Client: My target is the regulatory protein RecX from Idiomarina tyrosinivorans, possibly just one domain of it. The site mixes aromatic and aliphatic side chains with glutamines and charged groups. How does a small helical binder cover the greasy parts while satisfying the polar ones?

The target sequence: MLNFSFIQSLECWSDAMKVSSENVSYQDVFDAATRLLARREHSATELKRKLTLKGWPSALIDEAIANLQQQDWQSDERFLQSYVRQRLAQGDGPLKLAQQVLQNKGVDQQQWQQFLASCEIDWQQQCAEVVRRRFADNVPDSQKAWAKQVRFLQQRGFTQEQIFAVVQRPKNWS

My starting binder: SEAEERANRRAEQAAEYYESRGFSYEEIAEILLKKFYETGVEKYLELSYEYFQRYKAEKAAAQ

Structure prediction before any mutation:
Amino acid sequence: MLNFSFIQSLECWSDAMKVSSENVSYQDVFDAATRLLARREHSATELKRKLTLKGWPSALIDEAIANLQQQDWQSDERFLQSYVRQRLAQGDGPLKLAQQVLQNKGVDQQQWQQFLASCEIDWQQQCAEVVRRRFADNVPDSQKAWAKQVRFLQQRGFTQEQIFAVVQRPKNWS
Amino acid sequence: SEAEERANRRAEQAAEYYESRGFSYEEIAEILLKKFYETGVEKYLELSYEYFQRYKAEKAAAQ
Repeated sequence: MLNFSFIQSLECWSDAMKVSSENVSYQDVFDAATRLLARREHSATELKRKLTLKGWPSALIDEAIANLQQQDWQSDERFLQSYVRQRLAQGDGPLKLAQQVLQNKGVDQQQWQQFLASCEIDWQQQCAEVVRRRFADNVPDSQKAWAKQVRFLQQRGFTQEQIFAVVQRPKNWS
Repeated sequence: SEAEERANRRAEQAAEYYESRGFSYEEIAEILLKKFYETGVEKYLELSYEYFQRYKAEKAAAQ
């Protein structure tokens, strides 16, 4: 029969390990989150995902992120402002941008709609600038050239209306 | 080529079918554009554009 002294020692050691692990883990989580945010803005969901991959418990991560939000170190609004600016500079259209924000960055639909309402993106102008940057002012002179420009803009995530307004079908095949 | 001609006829038949089923010009343009993206058959793109122009003309006439 195990004596009470041995059993009590195991319980003491386990409790001491829990307290030490939680204190160290929280500071490690907070420091890691701060380093990520120092490099760029993150959505709360993206930040949580990265910290979860490092193996920390969800409760510690949530507490650290809530603290960082209270101190205004993390903001989904600032993330959206920065992310959208970057994606527009890279030549993204509205369908690709929405997919990235909603599916990959964890921003909810209402928050995304509110952000879009606060900014005035001229998607037809964006589409025109993107095609001009890739193809200059070359008007397509064949069906194959036209199809290439259409597919390029589709891959960038522009809508049918935007693409057909910007890239005209050649009237003559010379 | 014979393969290209068959693909073109299939695209034309698809457009006629959608029209006979009462699809709007905008719907037909969208479906055909998707088929161009999926198959690479350029006739779908040509037809998609033609139906889109009909849709724009129809919309303008309604104003």

Consultant: We can take it step by step, comparing each variant with the baseline, the best design so far. All structures and outcomes here are model predictions, untested by experiment. The binder has 63 residues and meets the site with its second and third helices; residues numbered above 140 are the target's.

Client: Consider K43S. Does it raise, lower, or preserve binding?

Consultant: It is predicted to preserve it. Lys43, on the third helix, only grazes the target's Gln143, and serine makes no lasting contact, so little seems to be at stake. The baseline stays.

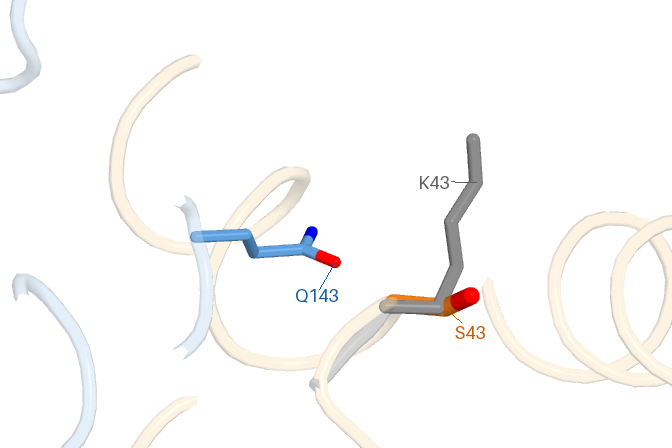
K43S beside target Gln143, with the old side chain gray, the new one orange and target residues blue. Only one of the repeated predictions is pictured each time, with dashes for its possible hydrogen bonds; the description keeps to bonds found in a majority of the models.

Client: Does the E50D variant bind less well than the baseline?

Consultant: No, just as well, by prediction. Glu50 on the third helix forms a salt bridge with the target's Arg169, and the shorter aspartate still reaches it. With nothing gained, we keep Glu50.

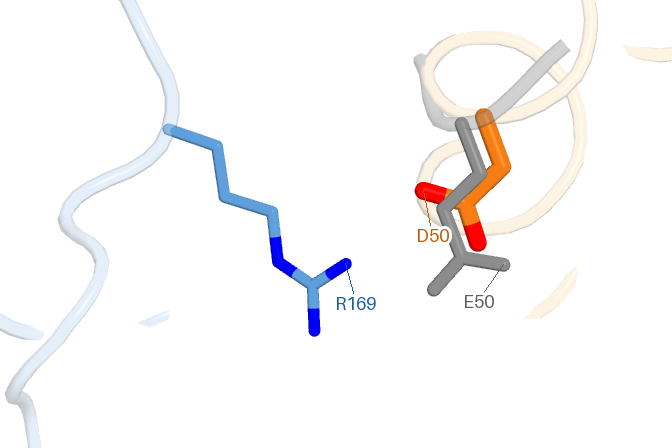
E50D with target Arg169.

Client: I need a binder at least as good as the baseline. Does Y49W clear that bar?

Consultant: Yes, and the model has it surpassing the bar. Tyr49, on the third helix, lies against the target's Trp146, Phe164 and Arg169 and hydrogen-bonds to Gln168. Tryptophan trades that bond for packing against all four, and its broader ring probably covers the patch better. The binder's Ala29 and Ser48 also gain hydrogen bonds to Gln160. Trp49 joins the baseline.

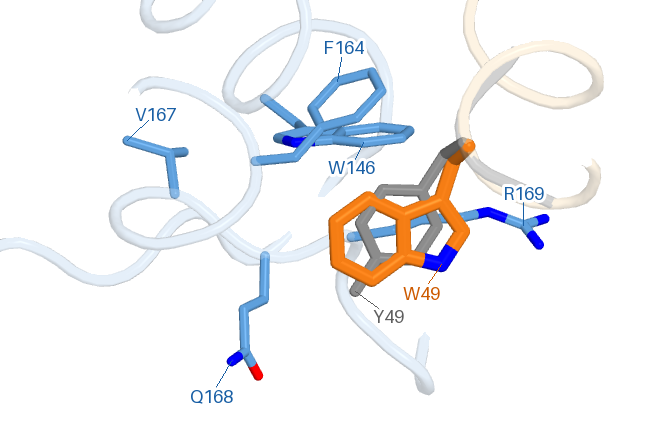
Y49W among target Trp146, Phe164, Gln168 and Arg169.

Client: Is E46D an improvement?

Consultant: Yes, a predicted improvement. Glu46, a helical turn from Glu50, both leans on the target's Arg169 and pairs with its charge. Aspartate keeps just the salt bridge. A shorter side chain may give up less freedom in forming it, though the contacts alone don't explain the gain. Asp46 carries forward.

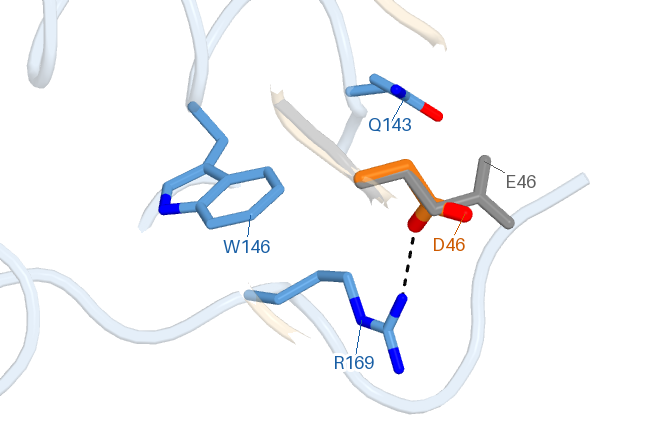
E46D near target Gln143, Trp146 and Arg169.

Client: Is A29H an upgrade or a downgrade?

Consultant: A large predicted downgrade. Ala29, on the second helix, sits close enough to the target's Gln160 for a backbone hydrogen bond. With histidine, the model finds no reliable bound arrangement, perhaps because the ring has no room. Ala29 stays.

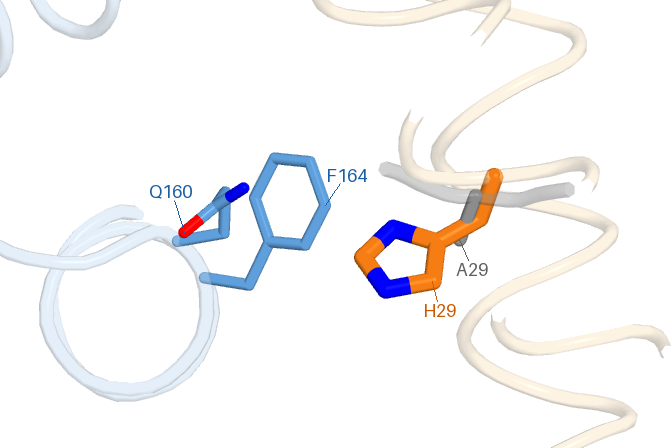
A29H near target Gln160 and Phe164.

Client: What does G40A do to binding?

Consultant: It should leave it about the same. Gly40, in the loop between the two contacting helices, just brushes the target's Arg151, as does alanine. A methyl group apparently fits but adds nothing, so we keep glycine.

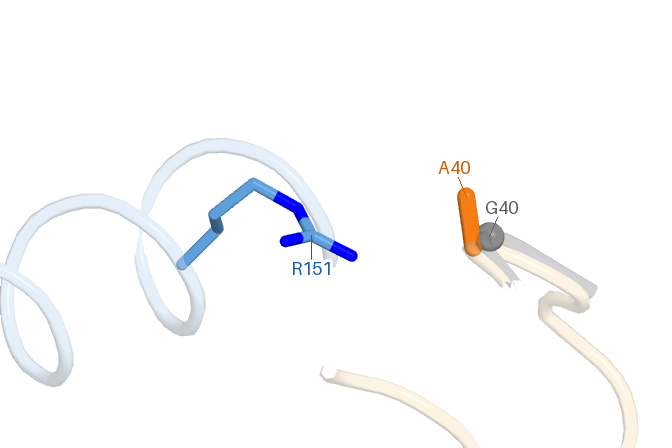
G40A beside target Arg151.

Client: Does K43R bind less well than the baseline?

Consultant: No, it is expected to bind just as well. Lys43 has no persistent target contact in this baseline, and arginine only skims Gln143. As with serine, the position seems peripheral, and Lys43 remains.

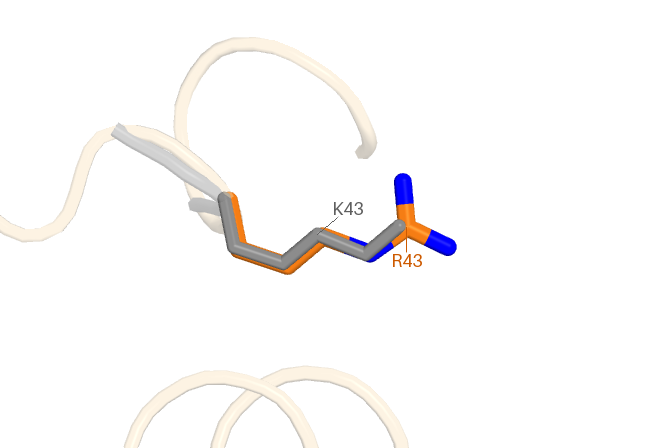
K43R, with no target residue near enough to be drawn.

Client: Does E30D together with E42D at least match the baseline?

Consultant: No, the pair is predicted to fall short. On the second helix, Asp30 makes a backbone hydrogen bond to the target's Gln160, which Glu30 hardly reaches, but Ala29 loses its own. On the third, Asp42 retains Glu42's contacts with Gln143 and salt bridge to Lys144, but no longer packs against Lys144 or Ala147. Asp46 gains a hydrogen bond to Gln143. The lost packing could be the cost, but the changes aren't separated, and neither is kept.

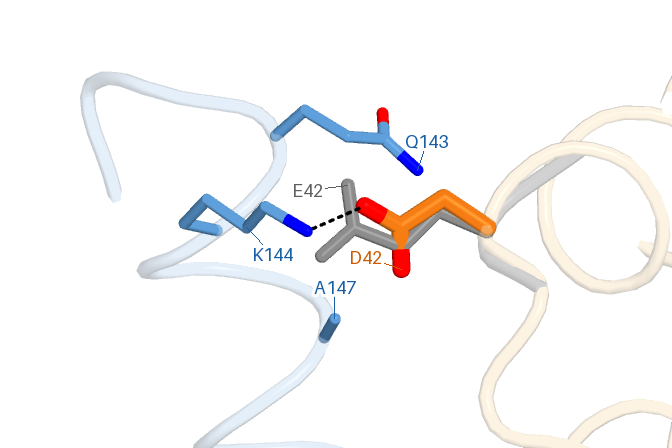
E42D with target Gln143, Lys144 and Ala147.

Client: With Trp49 and Asp46 now in place, is E50D an improvement?

Consultant: No, it's on par in the model. Either acid pairs with the target's Arg169, and although Asp46 adds a backbone hydrogen bond to that arginine, no advantage follows. Glu50 stays.

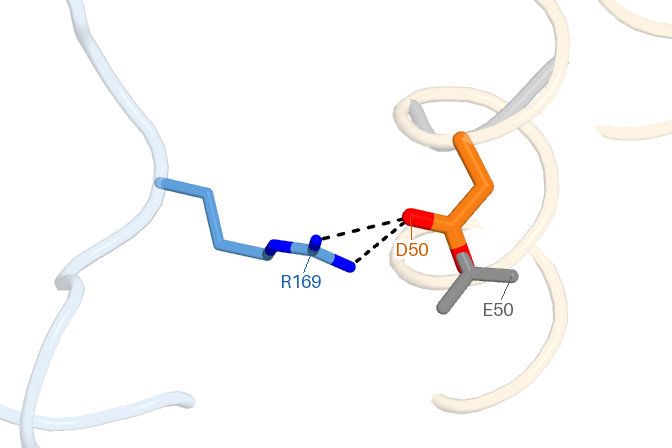
E50D with target Arg169, in the updated baseline.

Client: Is L45F with D46E an upgrade or a downgrade?

Consultant: A severe downgrade, by prediction, with no dependable complex. In the baseline, Leu45 on the third helix nestles among the target's Trp146, Ala147, Val150 and Phe164, while Asp46 pairs with Arg169. Earlier designs dock with Glu46, so I suspect phenylalanine overfills the space, but it isn't tried alone. We drop both.

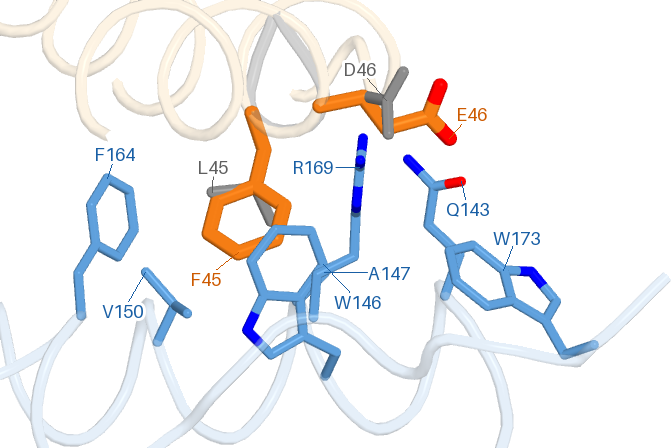
L45F and D46E laid onto the earlier design's pose, near target Trp146, Ala147, Val150, Phe164 and Arg169.

Client: Consider E30S with Y37W. Does that raise, lower, or preserve binding?

Consultant: It raises predicted binding. Tyr37, on the second helix, rests on the target's Val150 and Gln154. Tryptophan instead spreads over Arg151, Gln154 and Gln155, with a backbone hydrogen bond to Arg151. Ser30 gains a backbone hydrogen bond to Gln160 as Ala29 loses one. The binder's Leu33 now engages Gln154, and Phe36 reaches Val150. The helix seems better seated, though I can't divide the credit. Both changes enter the baseline.

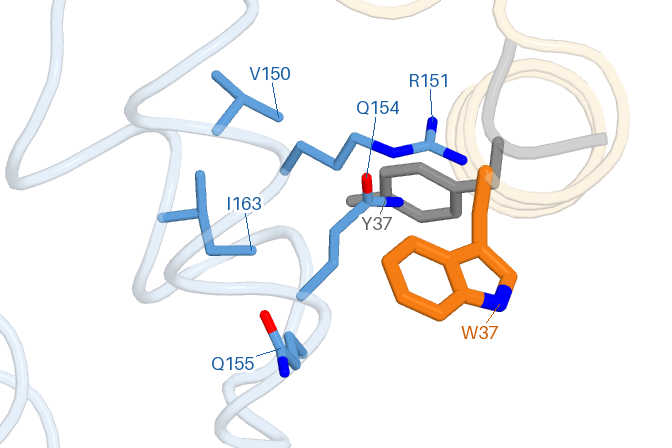
Y37W with target Val150, Arg151, Gln154 and Gln155.

Client: Does F52Y bind less well than that baseline?

Consultant: No, about as well in the model. Phe52, on the third helix, lies across the target's Gln160, Glu161 and Phe164. Tyrosine holds on to Gln160 and Phe164 but not Glu161, and the binder's Ser48 slips off Phe164. The hydroxyl finds no target partner, and Phe52 stays.

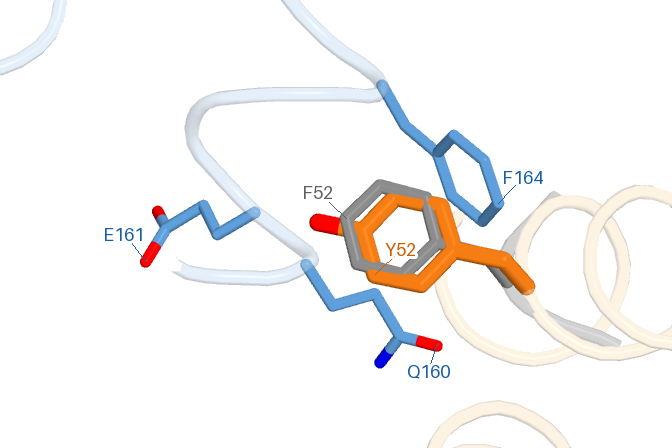
F52Y with target Gln160, Glu161 and Phe164.

Client: Does L33E clear the bar set by the baseline?

Consultant: No, it is predicted to fall far short. Leu33, on the second helix, packs against the target's Gln154, Gln160 and Phe164, with a backbone hydrogen bond to Gln154. Glutamate yields no convincing complex, plausibly because it buries a charge with no opposite charge to meet it. We keep leucine.

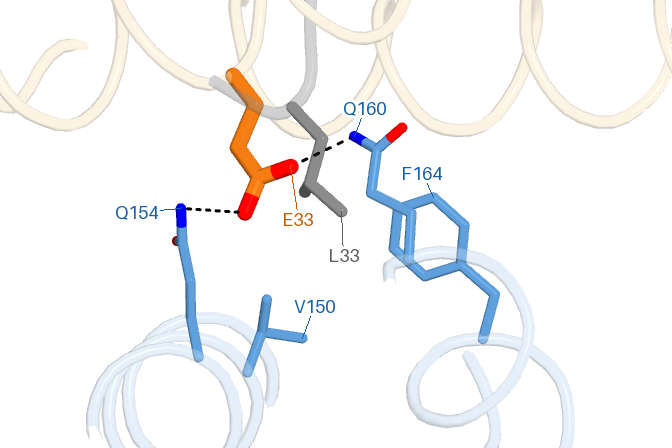
L33E among target Val150, Gln154, Gln160 and Phe164.

Client: Is D46E with W49Y an improvement?

Consultant: No, it's a predicted step backward. Glu46 keeps the salt bridge to the target's Arg169 and adds packing and a hydrogen bond with Gln143. Tyr49 loses tryptophan's contact with Gln168, and Ser48 comes away from Phe164. This undoes two changes that each helped separately, so the result fits, and Asp46 and Trp49 stay.

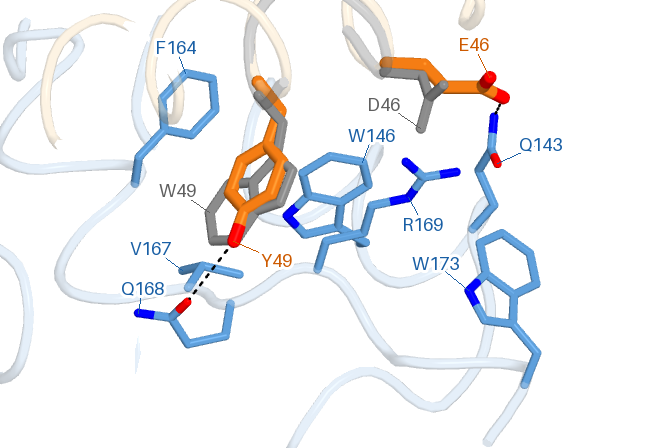
W49Y and D46E near target Gln143, Trp146, Phe164, Gln168 and Arg169.

Client: Is S48V an upgrade or a downgrade?

Consultant: The model makes it a large downgrade. Ser48 on the third helix touches the target's Phe164. So does valine, but the binder shifts: Leu33 loses Gln154 and Gln160, while Trp37 picks up Ala147 and Lys148, and Glu26 gains a backbone hydrogen bond to Gln160. The branched side chain probably wedges into too tight a gap. Ser48 remains.

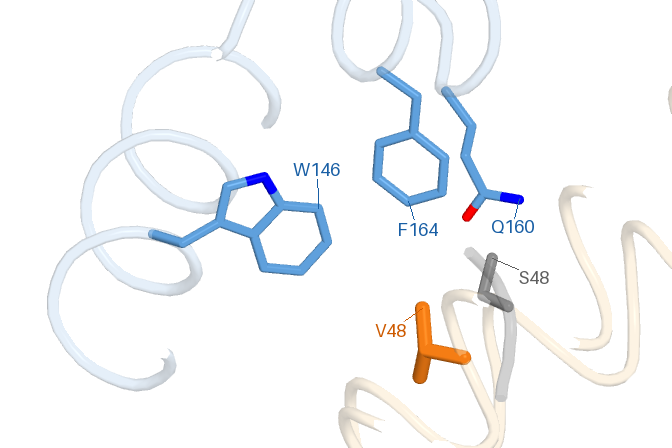
S48V near target Trp146, Gln160 and Phe164.

Client: What happens to binding with E26K?

Consultant: It is expected to rise. Glu26, on the second helix, makes only glancing contact with the target's Gln160. Lysine is similarly loose against Gln160 and Glu161, while Ala29 regains its backbone hydrogen bond to Gln160. Replacing a negative charge with a positive one near Glu161 may help, although no salt bridge appears. Lys26 joins the baseline.

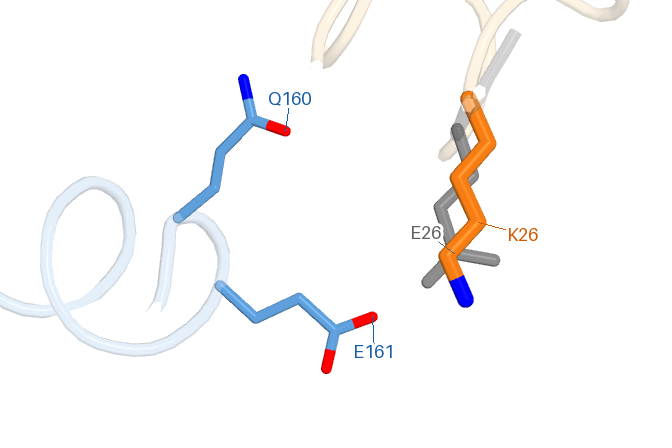
E26K near target Gln160 and Glu161.

Client: Does G40Y bind less well than the baseline?

Consultant: Yes, much less well, by prediction. Where glycine hardly meets the target's Arg151, tyrosine packs against it and forms a hydrogen bond, and Glu42 gains packing on Lys144. But Ser30 loses its bond to Gln160, and Asp46 its contact with Trp173. Since alanine is tolerated, I infer that bulk in this loop disturbs the wider fit. Gly40 stays.

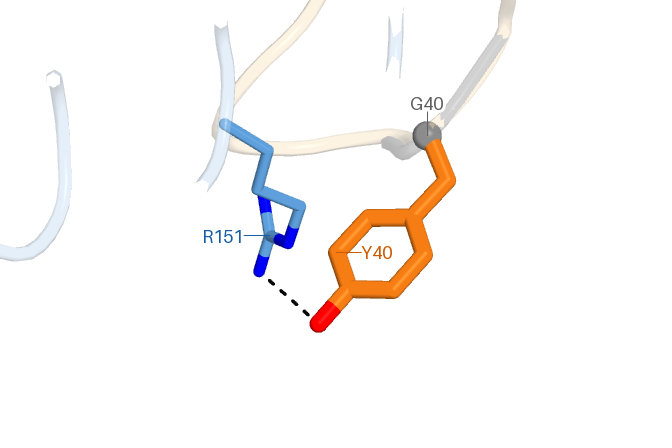
G40Y with target Arg151.

Client: Is L33Y with E50G at least as good as the baseline?

Consultant: No, its computed binding is far weaker. Tyr33 keeps leucine's packing partners, adds the target's Val150 and hydrogen-bonds to Gln154, while Gly50 gives up the Arg169 salt bridge. Asp46 picks up Gln143, but Ser30 and Trp37 lose their backbone hydrogen bonds and Phe36 leaves Val150. The ring may crowd its neighbors, and glycine may loosen the third helix; either could be responsible. Neither is kept.

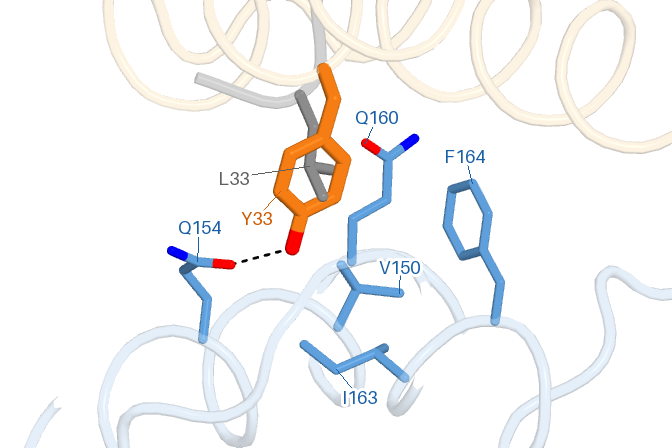
L33Y among target Val150, Gln154, Gln160 and Phe164.

Client: Is F36M with W49R an improvement?

Consultant: No, it's a long step backward in the model, which can't place the binder with confidence. In the baseline, Phe36 on the second helix covers the target's Ala147, Val150 and Arg151, and Trp49 covers Trp146, Phe164, Gln168 and Arg169. The pair removes both rings and may bring a positive charge beside Arg169. I can't say which matters more, and the baseline stands.

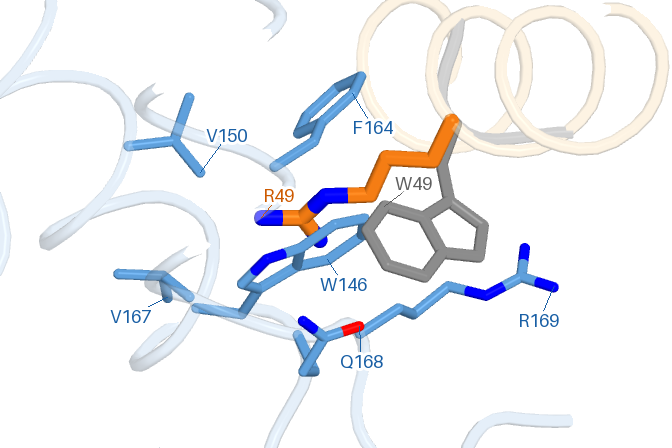
W49R laid onto the earlier design's pose, near target Trp146, Phe164, Gln168 and Arg169.

Client: So which design is best overall?

Consultant: The one carrying E26K, E30S, Y37W, E46D and Y49W. It is predicted to bind far better than the start, with a confidently modelled interface.

Its sequence: SEAEERANRRAEQAAEYYESRGFSYKEIASILLKKFWETGVEKYLDLSWEYFQRYKAEKAAAQ

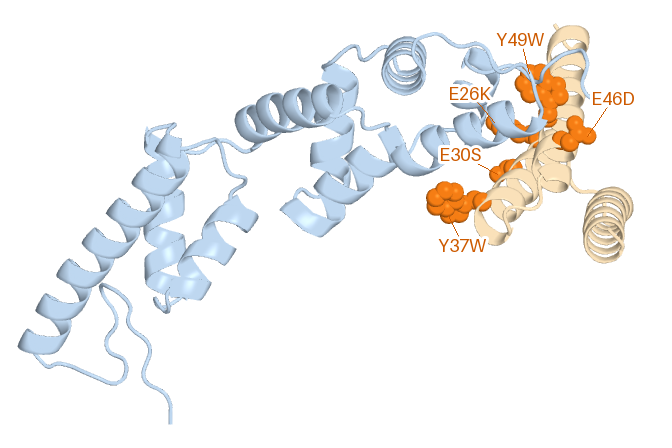
The whole final complex, with the target pale blue, the binder pale orange and the side chains that differ from the start as orange spheres.

Client: What does this target want from a binder?

Consultant: The predictions favor a snug nonpolar center. The binder's Leu33, Phe36, Leu45, Trp49 and Phe52 cover the target's Trp146, Ala147, Val150 and Phe164 and the polar side chains around them. Tryptophan beats tyrosine at 49, while phenylalanine and tyrosine are comparable at 52. Trp37, spread over Arg151, Gln154 and Gln155, is favored in combination with Ser30.

Around that center, they favor complementary charge: aspartate at 46 and either acid at 50 for the target's Arg169, glutamate at 42 for Lys144, and lysine over glutamate at 26, near Glu161. Small residues suit 29, 30 and 48, which hydrogen-bond with Gln160. Position 40 takes glycine or alanine, and 43 is tolerant.

They argue against a negative charge at 33 and added bulk at 29, 40 or 48. Larger rings at 33 and 45, and the loss of rings at 36 and 49, are also suspect, though seen only in paired changes. A side chain's new contacts are no sure gain when its neighbors lose theirs.